Q: Here is a 70-residue minibinder set against a Streptomyces protein of the PrcB family, a protease complex subunit. How does the starting design sit?
Target: MTPRRTGEIAFDHLVKGHHCGVRVATATVVRDQETWNGLWRSVTFGSSSPSEPPAVDWASRMVVFVGIGTRNTGGYQVEITRLYEEDDAIRVYMRETCPGPRAMVTCALTHPFHAVTSARRPDHVVFDFRLEIVTRE
Starting binder: QRPLAGYRIFLSVSQLPDGSYRGRARVYRLDARGRPSELVEELVVERRTLQEAWQAAQEYRDEIERRLLQ

Predicted complex (target, then binder):
Amino acid sequence: MTPRRTGEIAFDHLVKGHHCGVRVATATVVRDQETWNGLWRSVTFGSSSPSEPPAVDWASRMVVFVGIGTRNTGGYQVEITRLYEEDDAIRVYMRETCPGPRAMVTCALTHPFHAVTSARRPDHVVFDFRLEIVTRE
Amino acid sequence: QRPLAGYRIFLSVSQLPDGSYRGRARVYRLDARGRPSELVEELVVERRTLQEAWQAAQEYRDEIERRLLQ
């Protein structure tokens, strides 16, 4: 029997941005280099200078990747703020921050995303995703 | 303000025991201190995939924002 686990999970920032090729809302957990390479090719699709994927030690870590899809302007971001485990489920808390009514924003499409690493969990662990949407002053 | 002065929107998706996904959108009125207080609208949908459930919640969020930004 797997021990019950409950509580907040530590995680580390990996990469965050506003311009990527992942244009639809996406939430996924990555546990191997091949999958990460594929996702990163999507993230960098359309870039004139595509970067290498950030390095991850897959023996001990996993990646949690979230994207909120397309926004009509700049000024939006998404951030993973908390990971919380209860039994064999992990809840991923995210915050979308929207530009305020007086913000000066670019008139270009953006595709905000955030990825973090955390201690690797078995494949049977289920992930829930929770997004709070707030507006800047 | 966006989404709105006086409201806070929460979206979620979770996997159900049968392997399908529940998408949810909740709209709260904010109190005088800017904290969520009264739940005023809620959408719950079930879809076969995470992507579909998440998209349904996002579409409802877009509809709410259009209605409440008038």
């Amino acid at each position: 029997m797997t021990p019950r686990r409950t509580g907040e999970i530590a995680f580390d920032h990996l990469v965050k941005g506003h311009h990527c090729g992942v244009r639809v809302a996406t939430a996924t957990v990555v546990r191997d280099q091949e999958t990460w390479n594929g996702l990163w090719r999507s993230v960098t699709f359309g870039s004139s200078s595509p970067s290498e994927p950030p390095a991850v030690d897959w023996a001990s870590r996993m990646v949690v990747f979230v994207g909120i899809g397309t926004r009509n302007t700049g000024g939006y971001q998404v951030e993973i703020t908390r990971l919380y485990e209860e039994d064999d489920a992990i809840r991923v808390y995210m915050r979308e921050t929207c530009p305020g009514p007086r913000a000066m924003v670019t008139c270009a499409l953006t595709h905000p995303f955030h990825a973090v690493t955390s201690a690797r969990r078995p494949d049977h662990v289920v992930f829930d995703f929770r997004l709070e949407i707030v507006t800047r002053e | 303000q966006r989404p709105l002065a006086g409201y806070r929107i929460f979206l979620s998706v979770s996997q159900l025991p049968d392997g399908s996904y529940r998408g949810r959108a909740r709209v709260y009125r904010l109190d005088a201190r800017g904290r969520p207080s009264e739940l005023v609208e809620e959408l719950v949908v079930e879809r076969r995939t995470l992507q579909e459930a998440w998209q349904a919640a996002q579409e409802y969020r877009d509809e709410i924002e259009r209605r409440l930004l008038q």

A: It docks with one strand and one helix. In the strand, the backbones of Ile9, Leu11 and Val13 pair with the target's Ile133, Leu131 and Phe129, while Arg8 forms a salt bridge with the target's Glu132 and Phe10 lies against that same residue. In the helix, Trp54 covers the target's Ala25, Met94 and Leu131, and Arg61 forms a salt bridge with the target's Glu96. All of this is modelled: the structures and the binding outcomes come from computation, not from the bench.

Q: Take tryptophan in place of Arg2, in the loop before the strand, with aspartate in place of Phe10, on the strand. Is this variant a weaker or stronger partner for the target?

A: Much weaker, it's predicted, so the starting design remains the current lead. Position 2 has no steady target contact with either residue. Phe10 lies against the target's Glu132, and Asp10 keeps only slight contact there and with Leu131. A likely reason is that aspartate puts a negative charge near a glutamate, though the two edits aren't separated.

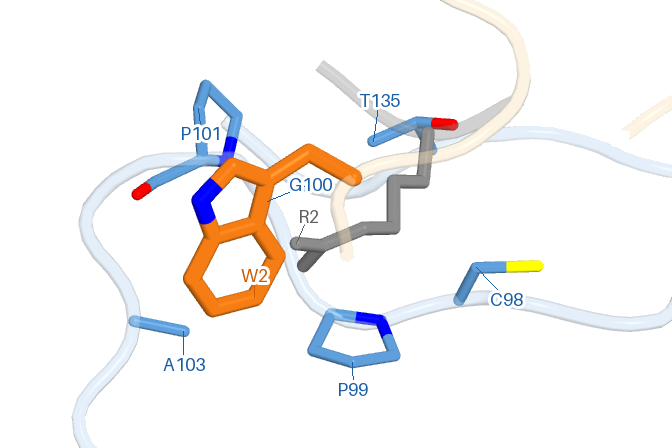
The Arg2 to tryptophan edit, with the old side chain in gray, the new one in orange and the target's Cys98, Pro99, Gly100, Pro101, Ala103 and Thr135 in blue. Throughout, dashed lines are the polar contacts of just the one model drawn; a bond that most other predictions lack is treated as absent in the text.

Q: Next, isoleucine in place of Gln1, at the start of the loop, and tyrosine in place of Arg8, on the strand. What's the binding outcome?

A: A reduction, by the model's estimate, and the lead is unchanged. Ile1 gains a contact with the target's Val134. Tyr8 keeps a hydrogen bond to the target's Glu132 but loses Arg8's salt bridge. Losing that charge pairing may outweigh the new contact.

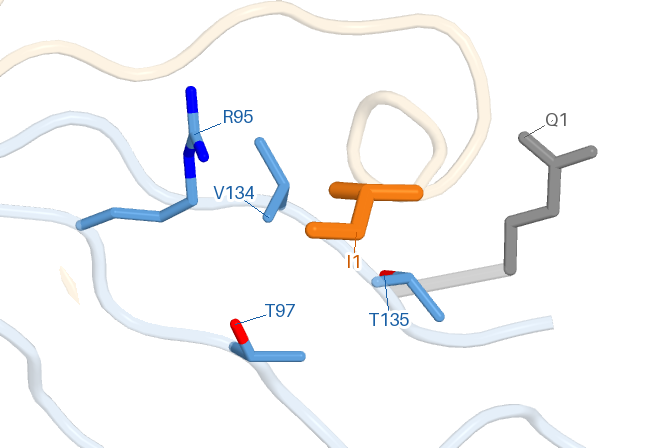
The Gln1 to isoleucine edit near the target's Arg95, Thr97, Val134 and Thr135, with the old binder laid onto the new pose.

Q: Now tyrosine in place of Arg8 again, this time with glutamate in place of Gln51, on the helix. Comment on whether it favours or disfavours binding to the target.

A: It is predicted to disfavour binding, strongly, and the lead holds. Tyr8 again touches the target's Glu132 without a salt bridge. Gln51's side chain hydrogen-bonds to the backbone of the target's Ala25, and Glu51 has only faint contact with Val24 and Ala25. Both edits cost a polar interaction, so the blame can't be divided.

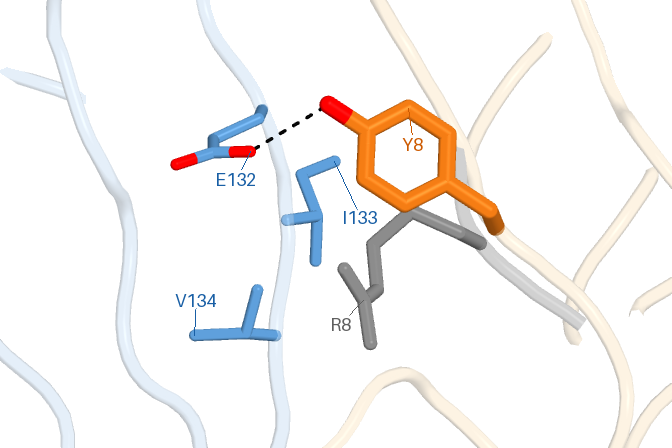
The Arg8 to tyrosine edit beside the target's Glu132, Ile133 and Val134.

Q: What about aspartate in place of Phe10 with valine in place of Leu11, its strand neighbour? Is this variant a weaker or stronger partner?

A: Far weaker, according to the prediction, and it isn't carried forward. Val11 keeps the backbone pairing with the target's Leu131 but no longer reaches Ile133, as expected of a smaller side chain. Asp10 again has only weak contact around Glu132. This is the second design with Asp10 to fall a long way, each time with a different partner edit.

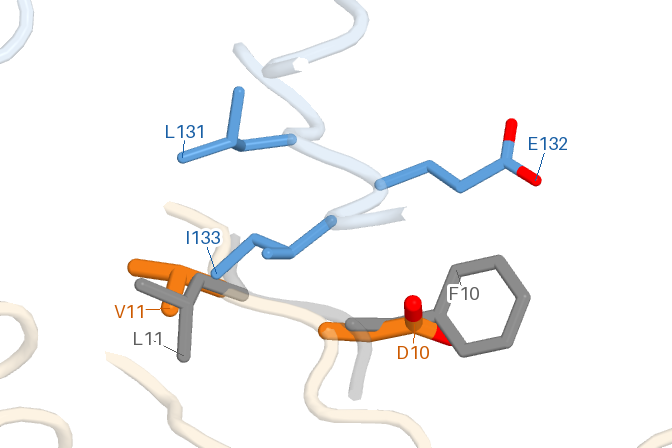
The Leu11 to valine and Phe10 to aspartate edits beside the target's Leu131, Glu132 and Ile133.

Q: Proline in place of Arg8, on the strand, and proline in place of Gln55, on the helix: what's the binding outcome?

A: A large reduction is predicted, and the lead stays. The model doesn't settle on a placement for this variant, so there are no new contacts to compare. In the lead, Arg8 holds the target's Glu132 and Gln55 lies only lightly on Val24. Proline has no backbone N–H to give and fits poorly inside strands and helices, which may be the trouble at both sites.

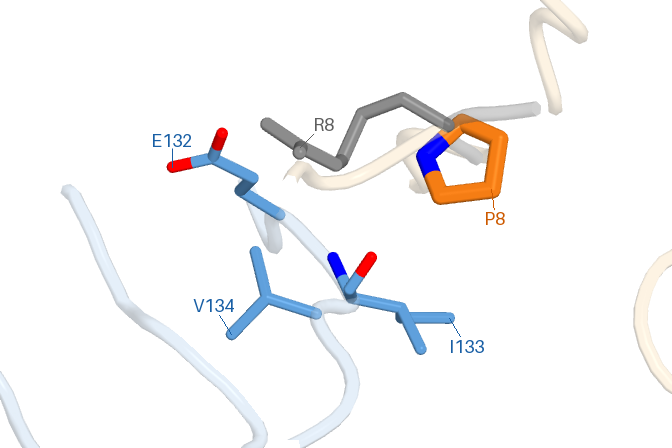
The Arg8 to proline edit near the target's Glu132, Ile133 and Val134, with the variant laid onto the earlier design's pose.

Q: Now arginine in place of Gln15, late in the strand, and tyrosine in place of Trp54, on the helix. Comment on whether this favours or disfavours binding.

A: It is predicted to favour binding, so Arg15 and Tyr54 are both carried into a new lead. Arg15 lies on the target's Val126, and its backbone hydrogen-bonds to Asp128, where Gln15 had only light contact. Tyr54 gives up Met94 and Leu131 for Thr26 and Ala27, and its side chain hydrogen-bonds to the backbone of Gly67. Arginine's positive charge may also suit the neighbourhood of Asp128, but neither edit is isolated.

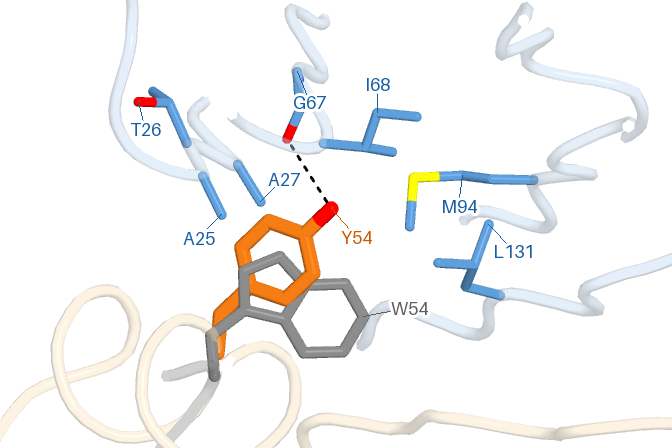
The Trp54 to tyrosine edit among the target's Ala25, Thr26, Ala27, Gly67, Ile68, Met94 and Leu131.

Q: On that lead, methionine in place of Gln58 and phenylalanine in place of Arg61, both on the helix. Is the variant a weaker or stronger partner?

A: Much weaker, the prediction says, and both edits are dropped. The variant has no reliable pose. In the lead, Gln58 touches the target's Ala25 and hydrogen-bonds to Arg71, while Arg61 pairs with Glu96. Neither replacement can form a salt bridge or a side-chain hydrogen bond of that kind, which plausibly hurts at this charged edge.

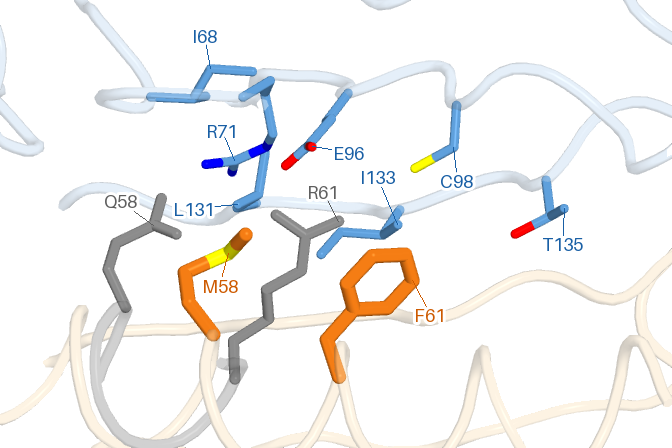
The Arg61 to phenylalanine and Gln58 to methionine edits near the target's Ile68, Arg71, Glu96, Cys98, Leu131, Ile133 and Thr135.

Q: Lysine in place of Ser14, on the strand, and phenylalanine in place of Gln58. What's the binding outcome?

A: No meaningful shift is expected, so the lead stays. Lys14 trades a hydrogen bond with the target's Arg130 for contact with Asp128, an opposite charge. Phe58 loses the hydrogen bond to Arg71 but adds contact with Ile68 and Leu131. Greasy contact may be making up for the lost polar one.

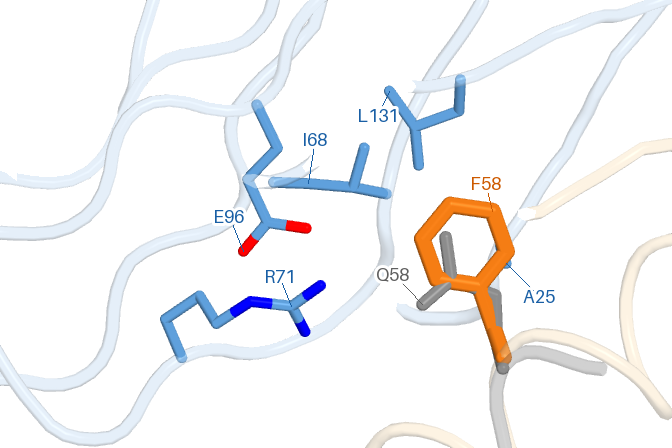
The Gln58 to phenylalanine edit beside the target's Ala25, Ile68, Arg71, Glu96 and Leu131.

Q: Alanine in place of Leu4, in the loop, with arginine in place of Gln58. Does this favour or disfavour binding?

A: It is predicted to disfavour it heavily, and the lead is kept. No dependable pose emerges. Leu4 has only slight contact with the target's Cys98 and Thr135 in the lead, whereas Gln58 hydrogen-bonds to Arg71. Arginine at 58 would set like charges near each other, a possible cause, but alanine at 4 isn't ruled out.

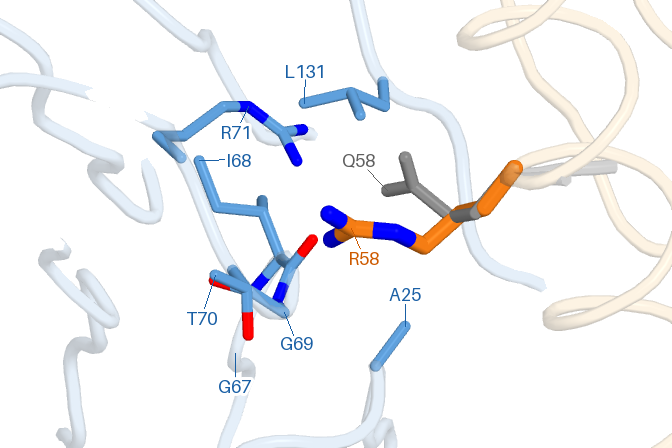
The Gln58 to arginine edit around the target's Ala25, Gly67, Ile68, Gly69, Thr70, Arg71 and Leu131, with the variant laid onto the earlier design's pose.

Q: Glycine in place of Pro3, in the loop, and leucine in place of Ile9, on the strand. Is this variant a weaker or stronger partner?

A: Stronger, it's predicted, and Gly3 and Leu9 join Arg15 and Tyr54 in the current lead. Leu9 repeats Ile9's contacts with the target's Ile133, and position 3 has no steady contact either way. The gains lie elsewhere: Arg2 hydrogen-bonds to the backbone of the target's Gly100, Ala5 meets Pro101 and Gln58 reaches Ile68. Glycine's flexibility may let the loop settle, though that is only an inference.

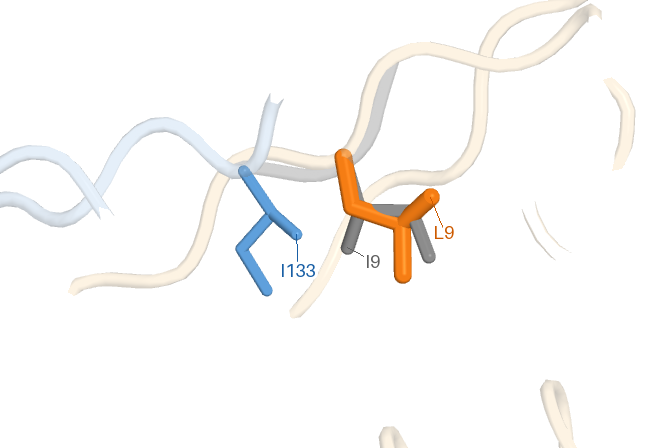
The Ile9 to leucine edit against the target's Ile133.

Q: Glycine in place of Ala5, in the loop, and threonine in place of Arg15. What's the binding outcome?

A: A reduction, in the model's view, so neither edit is kept. Gly5 loses the target's Pro101, and Arg2 loses its hydrogen bond to Gly100. Thr15 keeps Arg15's contacts with Val126 and Asp128. What threonine lacks is the positive charge near Asp128, which may matter, but the loop losses could explain the drop as well.

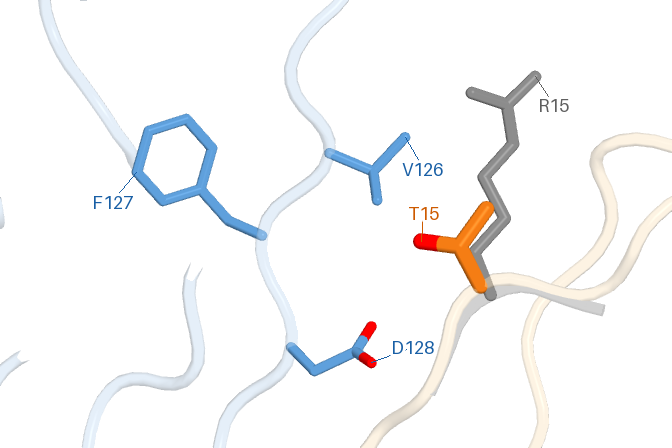
The Arg15 to threonine edit beside the target's Val126, Phe127 and Asp128.

Q: Serine in place of Asp18, in a loop, with phenylalanine in place of Gln58 once more. Comment on whether it favours or disfavours binding.

A: It is predicted to do neither, and the lead stands. Position 18 has no steady target contact before or after. Phe58 again swaps the hydrogen bond to the target's Arg71 for contact with Leu131, while keeping Ala25 and Ile68. As before, the exchange looks roughly even.

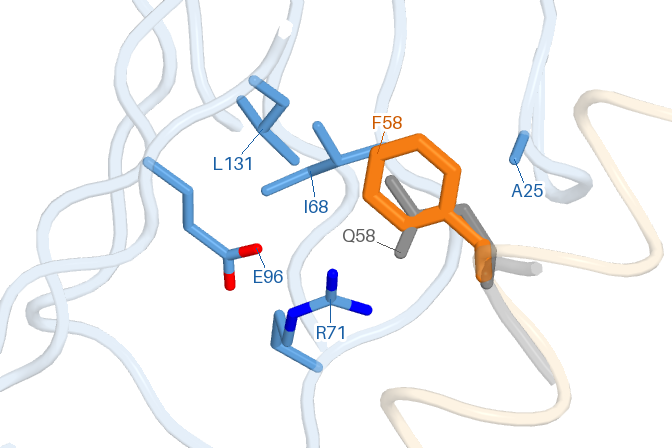
The Gln58 to phenylalanine edit, with the target's Ala25, Ile68, Arg71, Glu96 and Leu131.

Q: Aspartate in place of Ser14 and isoleucine in place of Tyr54. Is the variant a weaker or stronger partner?

A: Considerably weaker, by prediction, and the lead is unchanged. The pose is too uncertain to read new contacts. In the lead, Ser14 hydrogen-bonds to the target's Arg130, and Tyr54 touches Ala25, Thr26 and Ala27 and hydrogen-bonds to Gly67's backbone. Isoleucine can't make that side-chain hydrogen bond, a plausible part of the loss.

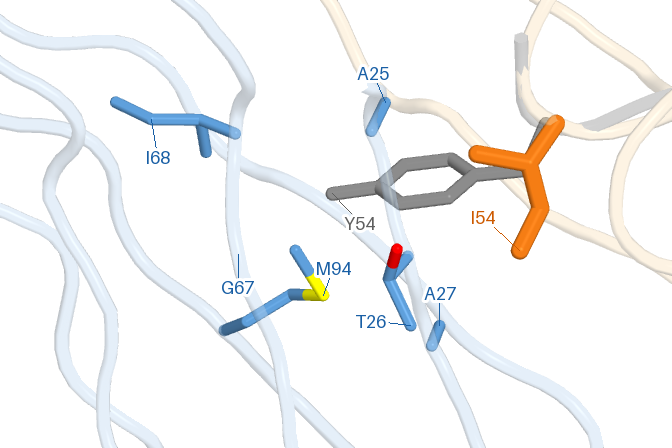
The Tyr54 to isoleucine edit near the target's Ala25, Thr26, Ala27, Gly67, Ile68 and Met94.

Q: Asparagine in place of Gln1 and tryptophan in place of Tyr54. What's the binding outcome?

A: No meaningful shift is predicted, so Gln1 and Tyr54 stay. Trp54 keeps Tyr54's contacts, including the hydrogen bond to the target's Gly67, and adds Met94 and Leu131. Against that, Arg2 loses its hold on Pro99, Gly100 and Ala103. Both residues are aromatic and can hydrogen-bond, which may be why either serves.

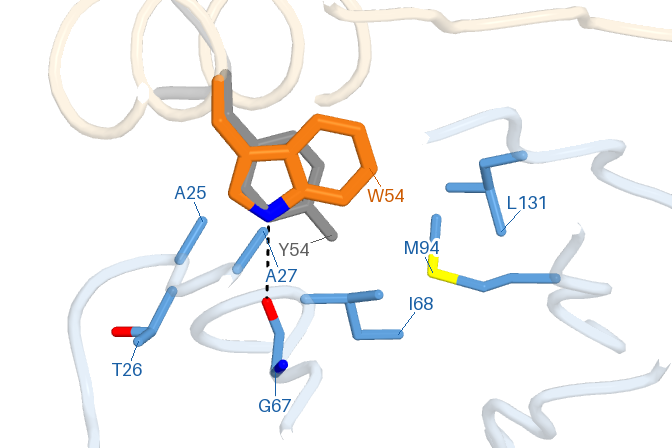
The Tyr54 to tryptophan edit among the target's Ala25, Thr26, Ala27, Gly67, Ile68, Met94 and Leu131.

Q: Tyrosine in place of Leu9 and serine in place of Tyr54. Does this favour or disfavour binding?

A: It is predicted to disfavour it by a wide margin, and the lead remains. The model gives no trustworthy pose. Serine is far smaller than tyrosine and has no ring to cover the target's Ala25, Thr26 and Ala27, a likely weakness. Tyr9's share is unknown.

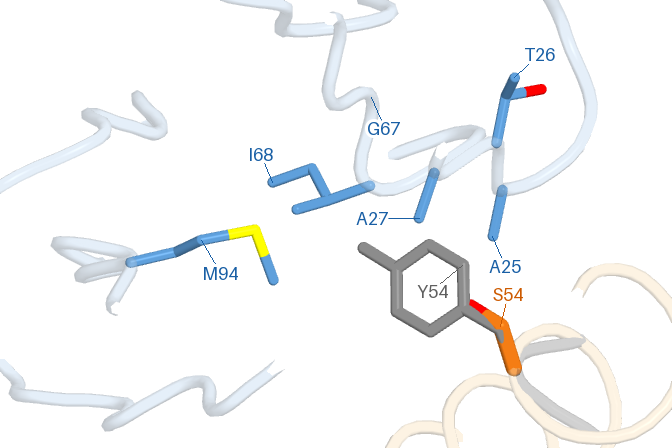
The Tyr54 to serine edit near the target's Ala25, Thr26, Ala27, Gly67, Ile68 and Met94, with the variant laid onto the earlier design's pose.

Q: Glutamate in place of Leu50 and asparagine in place of Asp62, both on the helix. Is the variant a weaker or stronger partner?

A: Apparently neither, on the model's reckoning, and the lead carries on. Glu50 loses the target's Ala27 but still lies on Phe129. Asn62 replaces a salt bridge to Arg71 with a hydrogen bond. Arg2 also lets go of Pro99, Gly100 and Ala103, so the contacts alone don't explain why the result holds level.

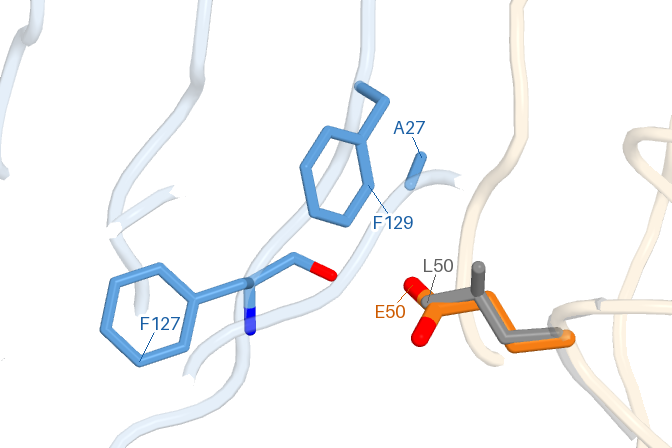
The Leu50 to glutamate edit beside the target's Ala27, Phe127 and Phe129.

Q: Glutamate in place of Leu9 and serine in place of Val13, both on the strand. What's the binding outcome?

A: No meaningful shift is predicted, and neither edit is adopted. Glu9 and Ser13 keep their backbone pairings with the target's Ile133 and Phe129. Contacts from Ala5 and Gln58 disappear, while Gly3 gains a backbone pairing with Pro99. Backbone hydrogen bonds depend less on side-chain identity, which may explain the tolerance.

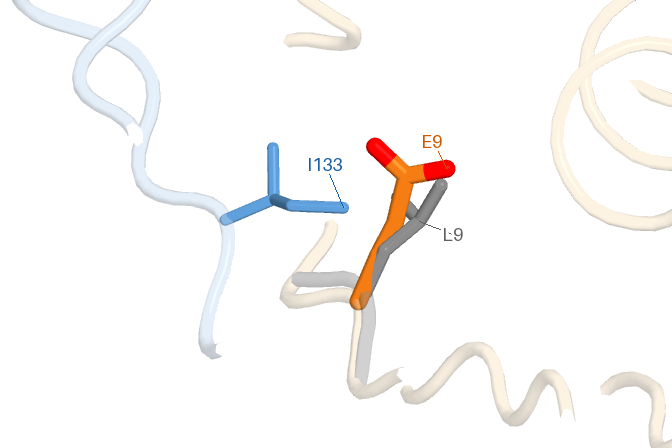
The Leu9 to glutamate edit against the target's Ile133.

Q: Which design finishes as the overall best?

A: The lead with Gly3, Leu9, Arg15 and Tyr54, predicted to bind better than the start.
Final binder: QRGLAGYRLFLSVSRLPDGSYRGRARVYRLDARGRPSELVEELVVERRTLQEAYQAAQEYRDEIERRLLQ

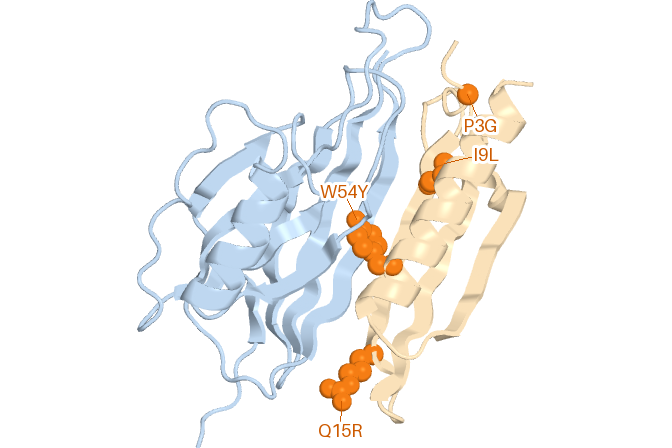
The whole final complex, with the target in pale blue, the binder in pale orange and the side chains that differ from the start as orange spheres.

Q: So what does this target want from a binder?

A: The predictions favor a strand that pairs with the target's Phe129, Leu131 and Ile133 through binder positions 13, 11 and 9. Position 9 accepts leucine, isoleucine or even glutamate. Beside it, arginine at 8 suits the target's Glu132: designs with tyrosine or proline there all fall, though always alongside another edit. Phenylalanine at 10 looks worth keeping, and aspartate there worth avoiding, since both designs carrying it drop sharply. Arginine at 15 appears in the improved design, but its own share is unproven.

On the helix, position 54 wants an aromatic that can also hydrogen-bond. Tyrosine and tryptophan both serve, while the designs with isoleucine or serine fall far. Position 58 takes glutamine or phenylalanine; methionine and arginine appear only in designs that fail badly in the model, each with a second edit. Arginine at 61 answers the target's Glu96, and aspartate or asparagine at 62 can hold Arg71. In the loop, Arg2 and Ala5 reach the stretch from Pro99 to Ala103, useful contacts that some level-scoring designs partly lose.

What to avoid, then, is negative charge beside Glu132, proline within the strand or helix, and a small or purely greasy residue at 54. Because every design changes two positions at once, these are leanings to test one edit at a time, not settled rules.